The target is the Msr0466 protein from Phyllobacteriaceae.

Target sequence: MTDDEMKAVFALRHVRARIMGVVDAREHKGAQIEDRYLGQAIAFIAQAPMDGFDVRAAVVLYGERGNESLRAQDCAQLWAKYGKTIAEN

Starting nanobody, numbered sequentially: QWQLVESGGGLVQAGGSLRLSCTASGFTLTGLFMGWYRQTAGNEREWVAQIAIGGSTSYADSVKGRFTISRDNAKNTVYLQMNSLKPEDTAVYYCATIPSYDDPDFSWGQGTPVTVSS

The two are predicted to dock like this:
Amino acid sequence: MTDDEMKAVFALRHVRARIMGVVDAREHKGAQIEDRYLGQAIAFIAQAPMDGFDVRAAVVLYGERGNESLRAQDCAQLWAKYGKTIAEN
Amino acid sequence: QWQLVESGGGLVQAGGSLRLSCTASGFTLTGLFMGWYRQTAGNEREWVAQIAIGGSTSYADSVKGRFTISRDNAKNTVYLQMNSLKPEDTAVYYCATIPSYDDPDFSWGQGTPVTVSS
């Protein structure tokens, strides 16, 4: 992601988001992850591998009907740049 | 009114096939990220498959190689082709997209039941 793209996502951190494509690595099953604010979804995906989740297929959806999306590597970049500030209320 | 409707479920023998459909009314599925989930009684919903805006697909390991998600924009419909069905695929199947700000429950369909007998 470019710095401008990351800044735009940070500005939208309080909009609602849905997480899809997460796998519980212990159960080898797809997981349903509760909807949350975009910044909180980014934080979840960035930290999820340490919590036993496989995020290789994960996507964070926001905007009207999921027309905007982030992959796990996008979430890692945003987390590296903003840290916990992106997930704060 | 905006609605997702799943269909195509039923009873099938192990090794058999079914094609599920998810049709939107009141809005257009074109250009949306769409997913399939399933749920058994007493358990949380399990992500199964997804299709991206550009058409790329991803699957949970438990169904990879057996299930195929696809989209027909002309019919405003997303499909789940389920082959080599196993008893553990027995569930109610739901399609989903992102919730709206105004109606967070709108993003789920009503579900279509699939029973796979051994």
């Amino acid at each position: 992601m470019t710095d401008d793209e990351m800044k735009a996502v940070f500005a939208l951190r309080h909009v609602r988001a849905r997480i899809m494509g997460v796998v519980d690595a212990r159960e080898h099953k797809g997981a349903q992850i509760e909807d949350r604010y975009l910044g909180q979804a980014i934080a979840f995906i960035a930290q999820a591998p340490m919590d036993g989740f496989d995020v290789r297929a994960a996507v964070v959806l926001y905007g009207e009907r999921g027309n905007e999306s982030l992959r796990a590597q996008d979430c890692a970049q945003l987390w590296a740049k903003y840290g916990k500030t992106i997930a704060e209320n | 009114q905006w609605q997702l409707v799943e269909s195509g479920g039923g009873l099938v023998q192990a090794g058999g096939s079914l094609r599920l459909s998810c049709t939107a009314s009141g809005f257009t599925l074109t250009g949306l990220f769409m997913g399939w989930y399933r749920q058994t009684a007493g358990n949380e919903r399990e992500w199964v498959a997804q299709i991206a805006i550009g058409g790329s697909t991803s699957y949970a390991d438990s169904v990879k190689g057996r299930f195929t998600i696809s989209r027909d924009n002309a019919k405003n419909t997303v499909y789940l082709q389920m082959n080599s069905l196993k008893p553990e695929d027995t569930a109610v199947y739901y399609c989903a997209t992102i919730p709206s700000y105004d109606d967070p429950d709108f993003s789920w369909g009503q579900g279509t039941p699939v029973t796979v007998s051994s």

All structures and binding changes here are computed predictions, not laboratory measurements.

Q: What happens when the binder's CDR3 takes the swaps T97W and S107Q?

A: Computed binding goes down, so the starting design remains the parent, the best design so far. Binder Thr97 hydrogen-bonds through its backbone to target Arg18, while binder Ser107 has no steady contact. Tryptophan may crowd that bond, but the variant has no reliable pose to confirm this.

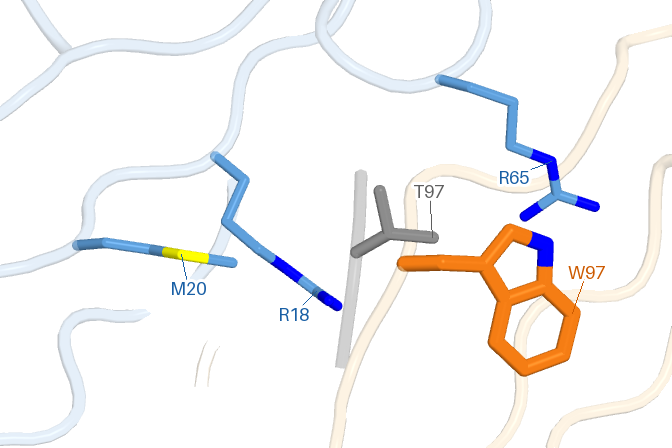
T97W overlaid on the parent's pose near target Arg18 and Met20, with the old side chain gray, the new one orange and target residues blue. The close-ups each come from a single predicted structure, whose polar contacts are dashed; the text counts only contacts that most of the models share.

Q: How do G35N in CDR1 and F106P in CDR3 fare?

A: They lower computed binding and are dropped. In the parent, Gly35 grazes target Met20, and Phe106 has no lasting partner. The variant's placement is uncertain; asparagine might need too much room, or proline might distort the loop.

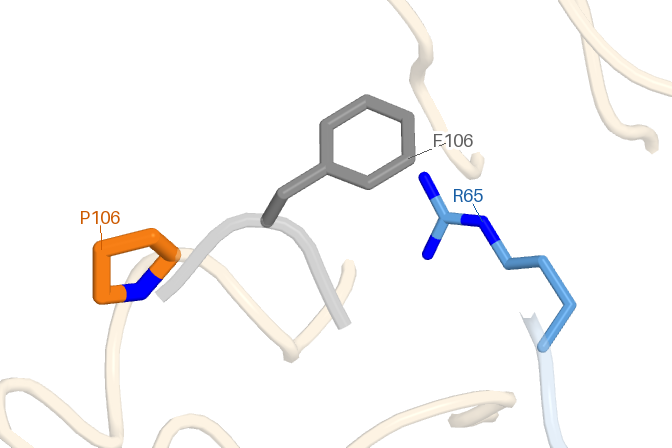
F106P overlaid on the parent's pose, with target Arg65.

Q: What does S107M in CDR3 do alone?

A: Computed binding falls, and serine stays. Binder Ser107 has no steady hold on the target and the variant cannot be placed reliably, so contacts do not explain the loss.

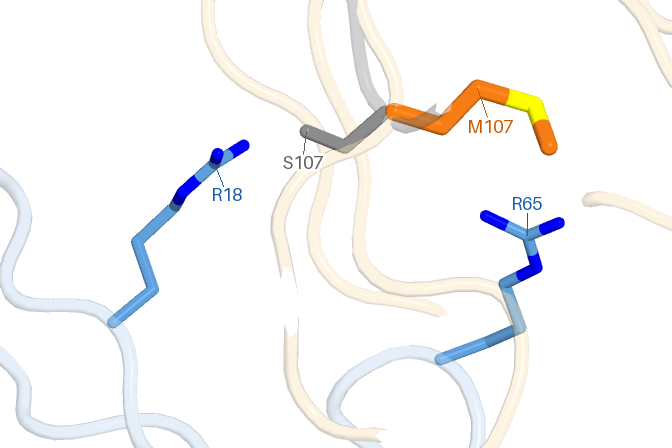
S107M overlaid on the parent's pose, with target Arg18 and Arg65.

Q: What follows from P99G and Y101Q, both in CDR3?

A: Computed binding goes up, and this variant becomes the parent. Binder Pro99 rested on target Arg18, whereas Gly99 only brushes target Arg65. Binder Tyr101 lay against target Val15; Gln101 instead packs against target Arg16 and hydrogen-bonds with it, including to its backbone. Glutamine's amide plausibly suits this loop's available backbone, though neither swap is tested alone.

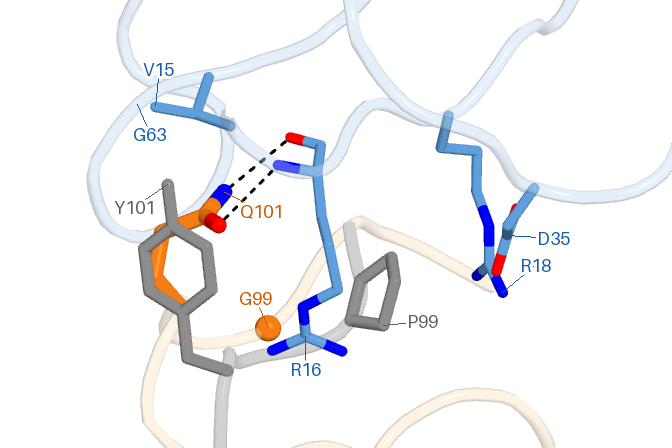
Y101Q and P99G, with target Val15, Arg16 and Arg18.

Q: How does the new parent respond to L29F in CDR1 with Q101Y in CDR3?

A: Computed binding drops sharply, and neither swap is kept. Binder Leu29 has no steady target contact, but Gln101 bonds to target Arg16. No dependable pose emerges, so losing those bonds is only a likely contributor.

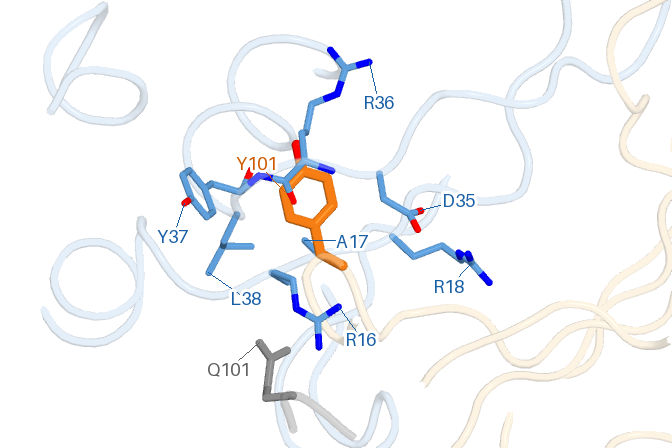
Q101Y overlaid on the parent's pose, with target Arg16, Ala17 and Arg18.

Q: And if Q101Y comes with I98P, also in CDR3?

A: Computed binding goes far down, and the parent stands. Binder Ile98 nestles among target Ala17, Arg18, Leu61, Arg65 and Gly66. Proline offers less reach and restricts the backbone, which may compound the removal of binder Gln101, although the variant's pose is unresolved.

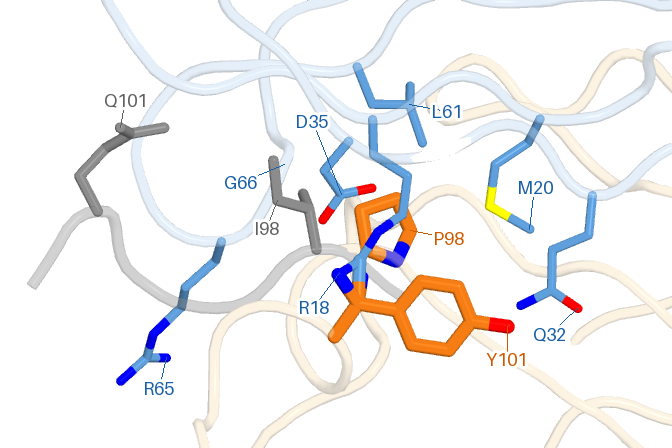
I98P and Q101Y, with target Arg18, Leu61, Arg65 and Gly66.

Q: What comes of Q50F in CDR2 with G99P in CDR3?

A: A large fall in computed binding rules the pair out. Binder Gln50 hydrogen-bonds to the backbone of target Gly21 and Ala57, which a phenyl ring cannot do. Binder Gly99 hardly reaches the target, making Q50F the likelier cause, though there is no trustworthy pose to check.

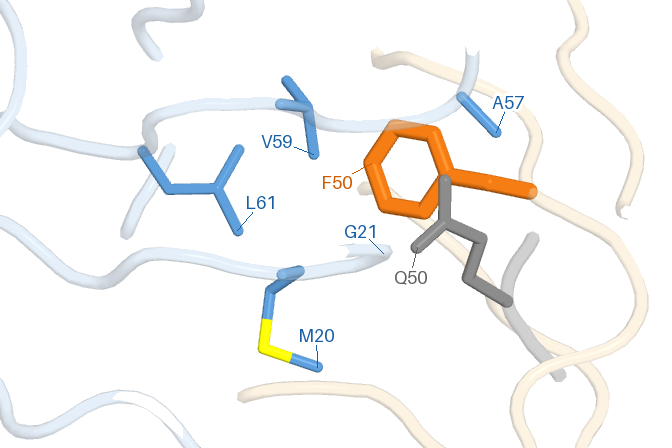
Q50F, with target Met20, Gly21 and Ala57.

Q: What about Q50T in CDR2 with P104E in CDR3?

A: Again computed binding falls steeply, leaving the parent in place. The variant finds no clear pose. Threonine is polar but may be too short to bridge target Gly21 and Ala57. Binder Pro104 only skims target Arg16, yet replacing it could alter the loop's shape.

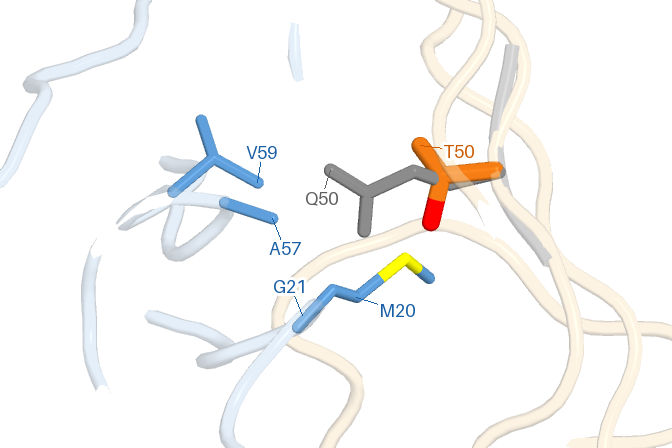
Q50T overlaid on the parent's pose, with target Gly21 and Ala57.

Q: How does the single CDR1 swap F33P turn out?

A: It sends computed binding far down and is discarded. Binder Phe33 covers a hydrophobic patch on the target's strands, formed by Met20, Val59 and Leu61. The new pose is uncertain, but proline probably cannot cover that patch and may also strain the backbone.

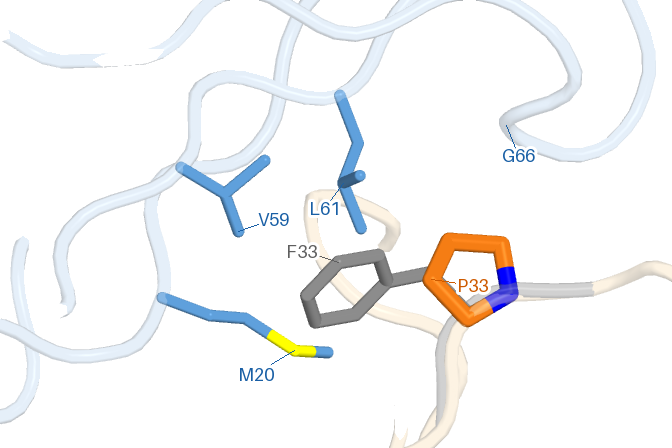
F33P overlaid on the parent's pose, with target Met20, Val59 and Leu61.

Q: What is the effect of S58N in CDR2?

A: Computed binding rises, and the swap joins the parent. Binder Ser58 scarcely reaches target Ala57, whereas Asn58 packs against it. The longer side chain seems to close a small gap while staying polar.

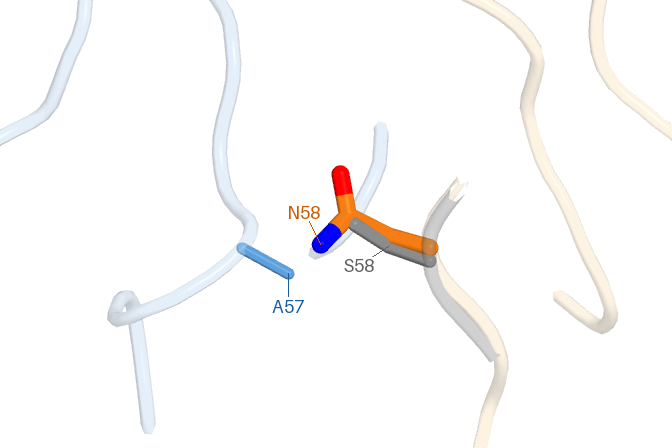
S58N, with target Ala57.

Q: Where do the CDR3 swaps I98Y and G99P lead?

A: Computed binding goes up, and both are carried forward. Like isoleucine, binder Tyr98 touches target Leu61, Tyr62 and Gly66, but it trades target Ala17, Arg18 and Arg65 for Asn67 and Glu68. Binder Pro99 lies against target Arg16, Ala17 and Arg18, where glycine only grazed Arg65. The pair appears to share out the surface, so neither gets sole credit.

Elsewhere, binder Tyr37 gains contact with target Met20, while binder Leu32, Ile53 and Phe106 lose their links to target Arg65, Asn67 and Arg18, respectively.

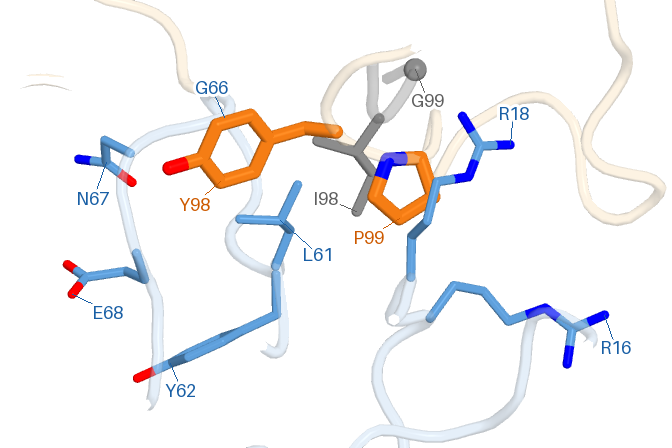
I98Y and G99P, with target Arg16, Arg18, Leu61, Tyr62 and Glu68.

Q: How does this parent take Q50F in CDR2 with Y98I in CDR3?

A: Computed binding drops a long way, so the parent is kept. No convincing pose results. The swaps remove the amide that bonds to target Gly21 and Ala57 and the ring that reaches target Asn67 and Glu68, and both losses may count.

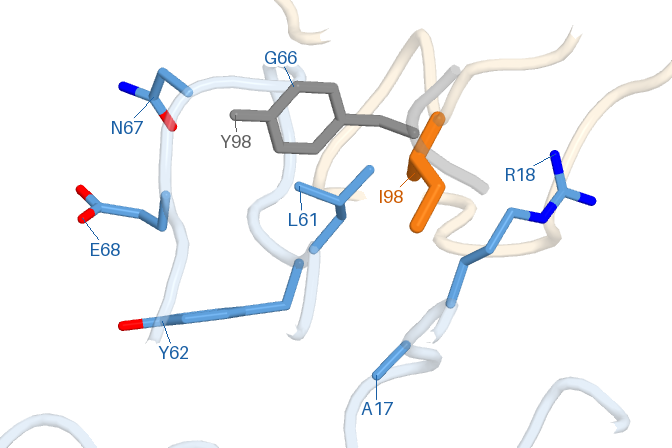
Y98I overlaid on the parent's pose, with target Leu61, Asn67 and Glu68.

Q: What does Y98W in CDR3 do by itself?

A: Computed binding declines, and tyrosine stays. Binder Trp98 still meets target Leu61 and Gly66, and adds contact with target Arg65 and a hydrogen bond to the backbone of target Gly63. However, it gives up target Tyr62, Asn67 and Glu68, suggesting that the ring's fit matters more than an extra bond.

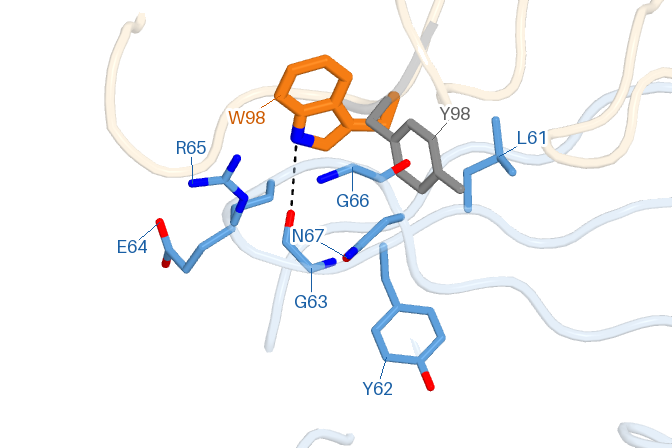
Y98W, with target Leu61, Gly63, Arg65 and Gly66.

Q: What happens with S56G in CDR2?

A: Computed binding is about level, and the parent keeps serine. Neither side of the swap makes steady contact with the target, which fits the lack of effect.

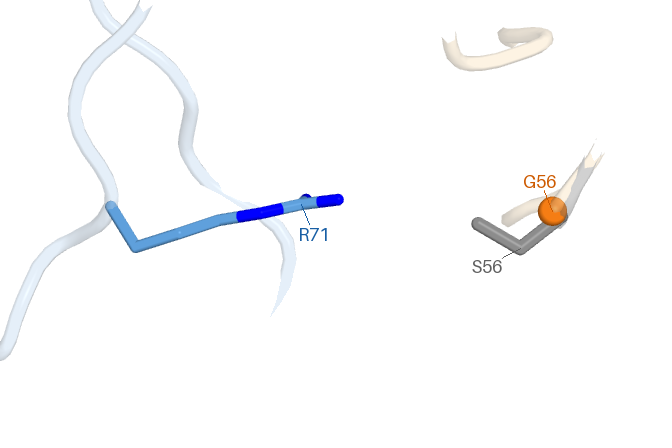
S56G, with target Arg71.

Q: How do F33V in CDR1 and P99Y in CDR3 compare with the parent?

A: Computed binding is much lower, and both are set aside. Of the target's Met20, Val59 and Leu61 patch, binder Val33 retains only Leu61. Binder Tyr99 leaves target Arg16 through Arg18 and merely brushes target Glu64 through Gly66. Binder Tyr98 picks up target Arg18, but binder Tyr37 loses target Met20. Thinner packing at either swapped site could explain the fall.

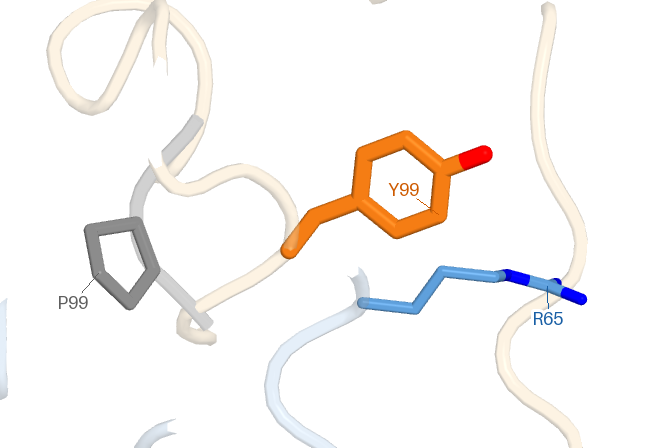
P99Y, with the parent overlaid on the variant's pose near target Arg65.

Q: What results from S56M in CDR2 with P99L in CDR3?

A: Computed binding goes down heavily, and the parent holds. Unlike serine, binder Met56 touches target Arg71, but binder Leu99 loses proline's contacts and finds no steady replacement. The binder shifts, breaking the backbone hydrogen bond between its Trp47 and target Gly30. Proline may help seat this version of CDR3, though methionine could also drive the shift.

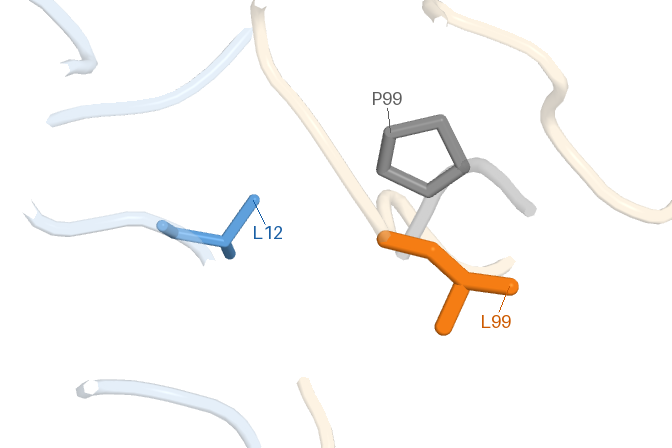
P99L, with the parent overlaid on the variant's pose near target Leu12.

Q: And if S56M is paired with G35F in CDR1?

A: Computed binding plunges, and neither swap is retained. In the parent, Ser56 has no steady partner and Gly35 lightly touches target Met20. A phenyl ring may not fit beside that methionine, but without a reliable pose this remains an inference.

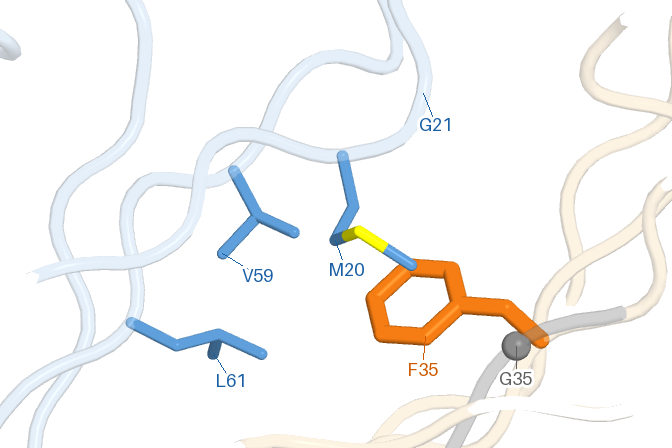
G35F, with target Met20, Gly21, Val59 and Leu61.

The best design overall carries S58N, I98Y and Y101Q, with a confidently predicted interface and computed binding far above the start.

Its sequence: QWQLVESGGGLVQAGGSLRLSCTASGFTLTGLFMGWYRQTAGNEREWVAQIAIGGSTNYADSVKGRFTISRDNAKNTVYLQMNSLKPEDTAVYYCATYPSQDDPDFSWGQGTPVTVSS

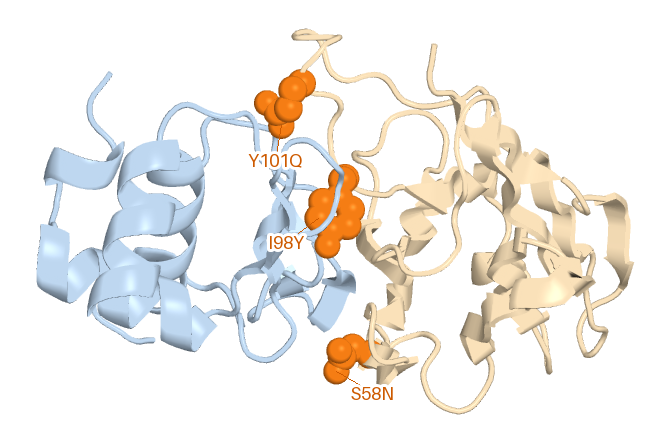
The final complex, with the target pale blue, the binder pale orange and side chains that differ from the start as orange spheres.

Against this target, the predictions favor a broad hydrophobic ring at binder position 33, covering target Met20, Val59 and Leu61, and glutamine at binder position 50, bonding to the backbone of target Gly21 and Ala57. Asparagine at binder position 58 adds packing on that same alanine. The binder's framework also carries the interface: its Arg45 and Trp47 pair backbone to backbone with target Gln32 and Gly30, while its Tyr37 and Trp108 rest against target Gln32.

In CDR3, the predictions favor Tyr98 against target Leu61, Tyr62 and Gly66 through Glu68, together with Pro99 along target Arg16 through Arg18. Binder Thr97 and Gln101 supply hydrogen bonds to target Arg18 and Arg16. The predictions disfavor proline at binder position 33, tryptophan at 98 and methionine at 107. On the less certain evidence of paired swaps, they also argue against replacing binder Gln50 or Gln101, enlarging Gly35 or Thr97, and putting a bulky side chain at position 99.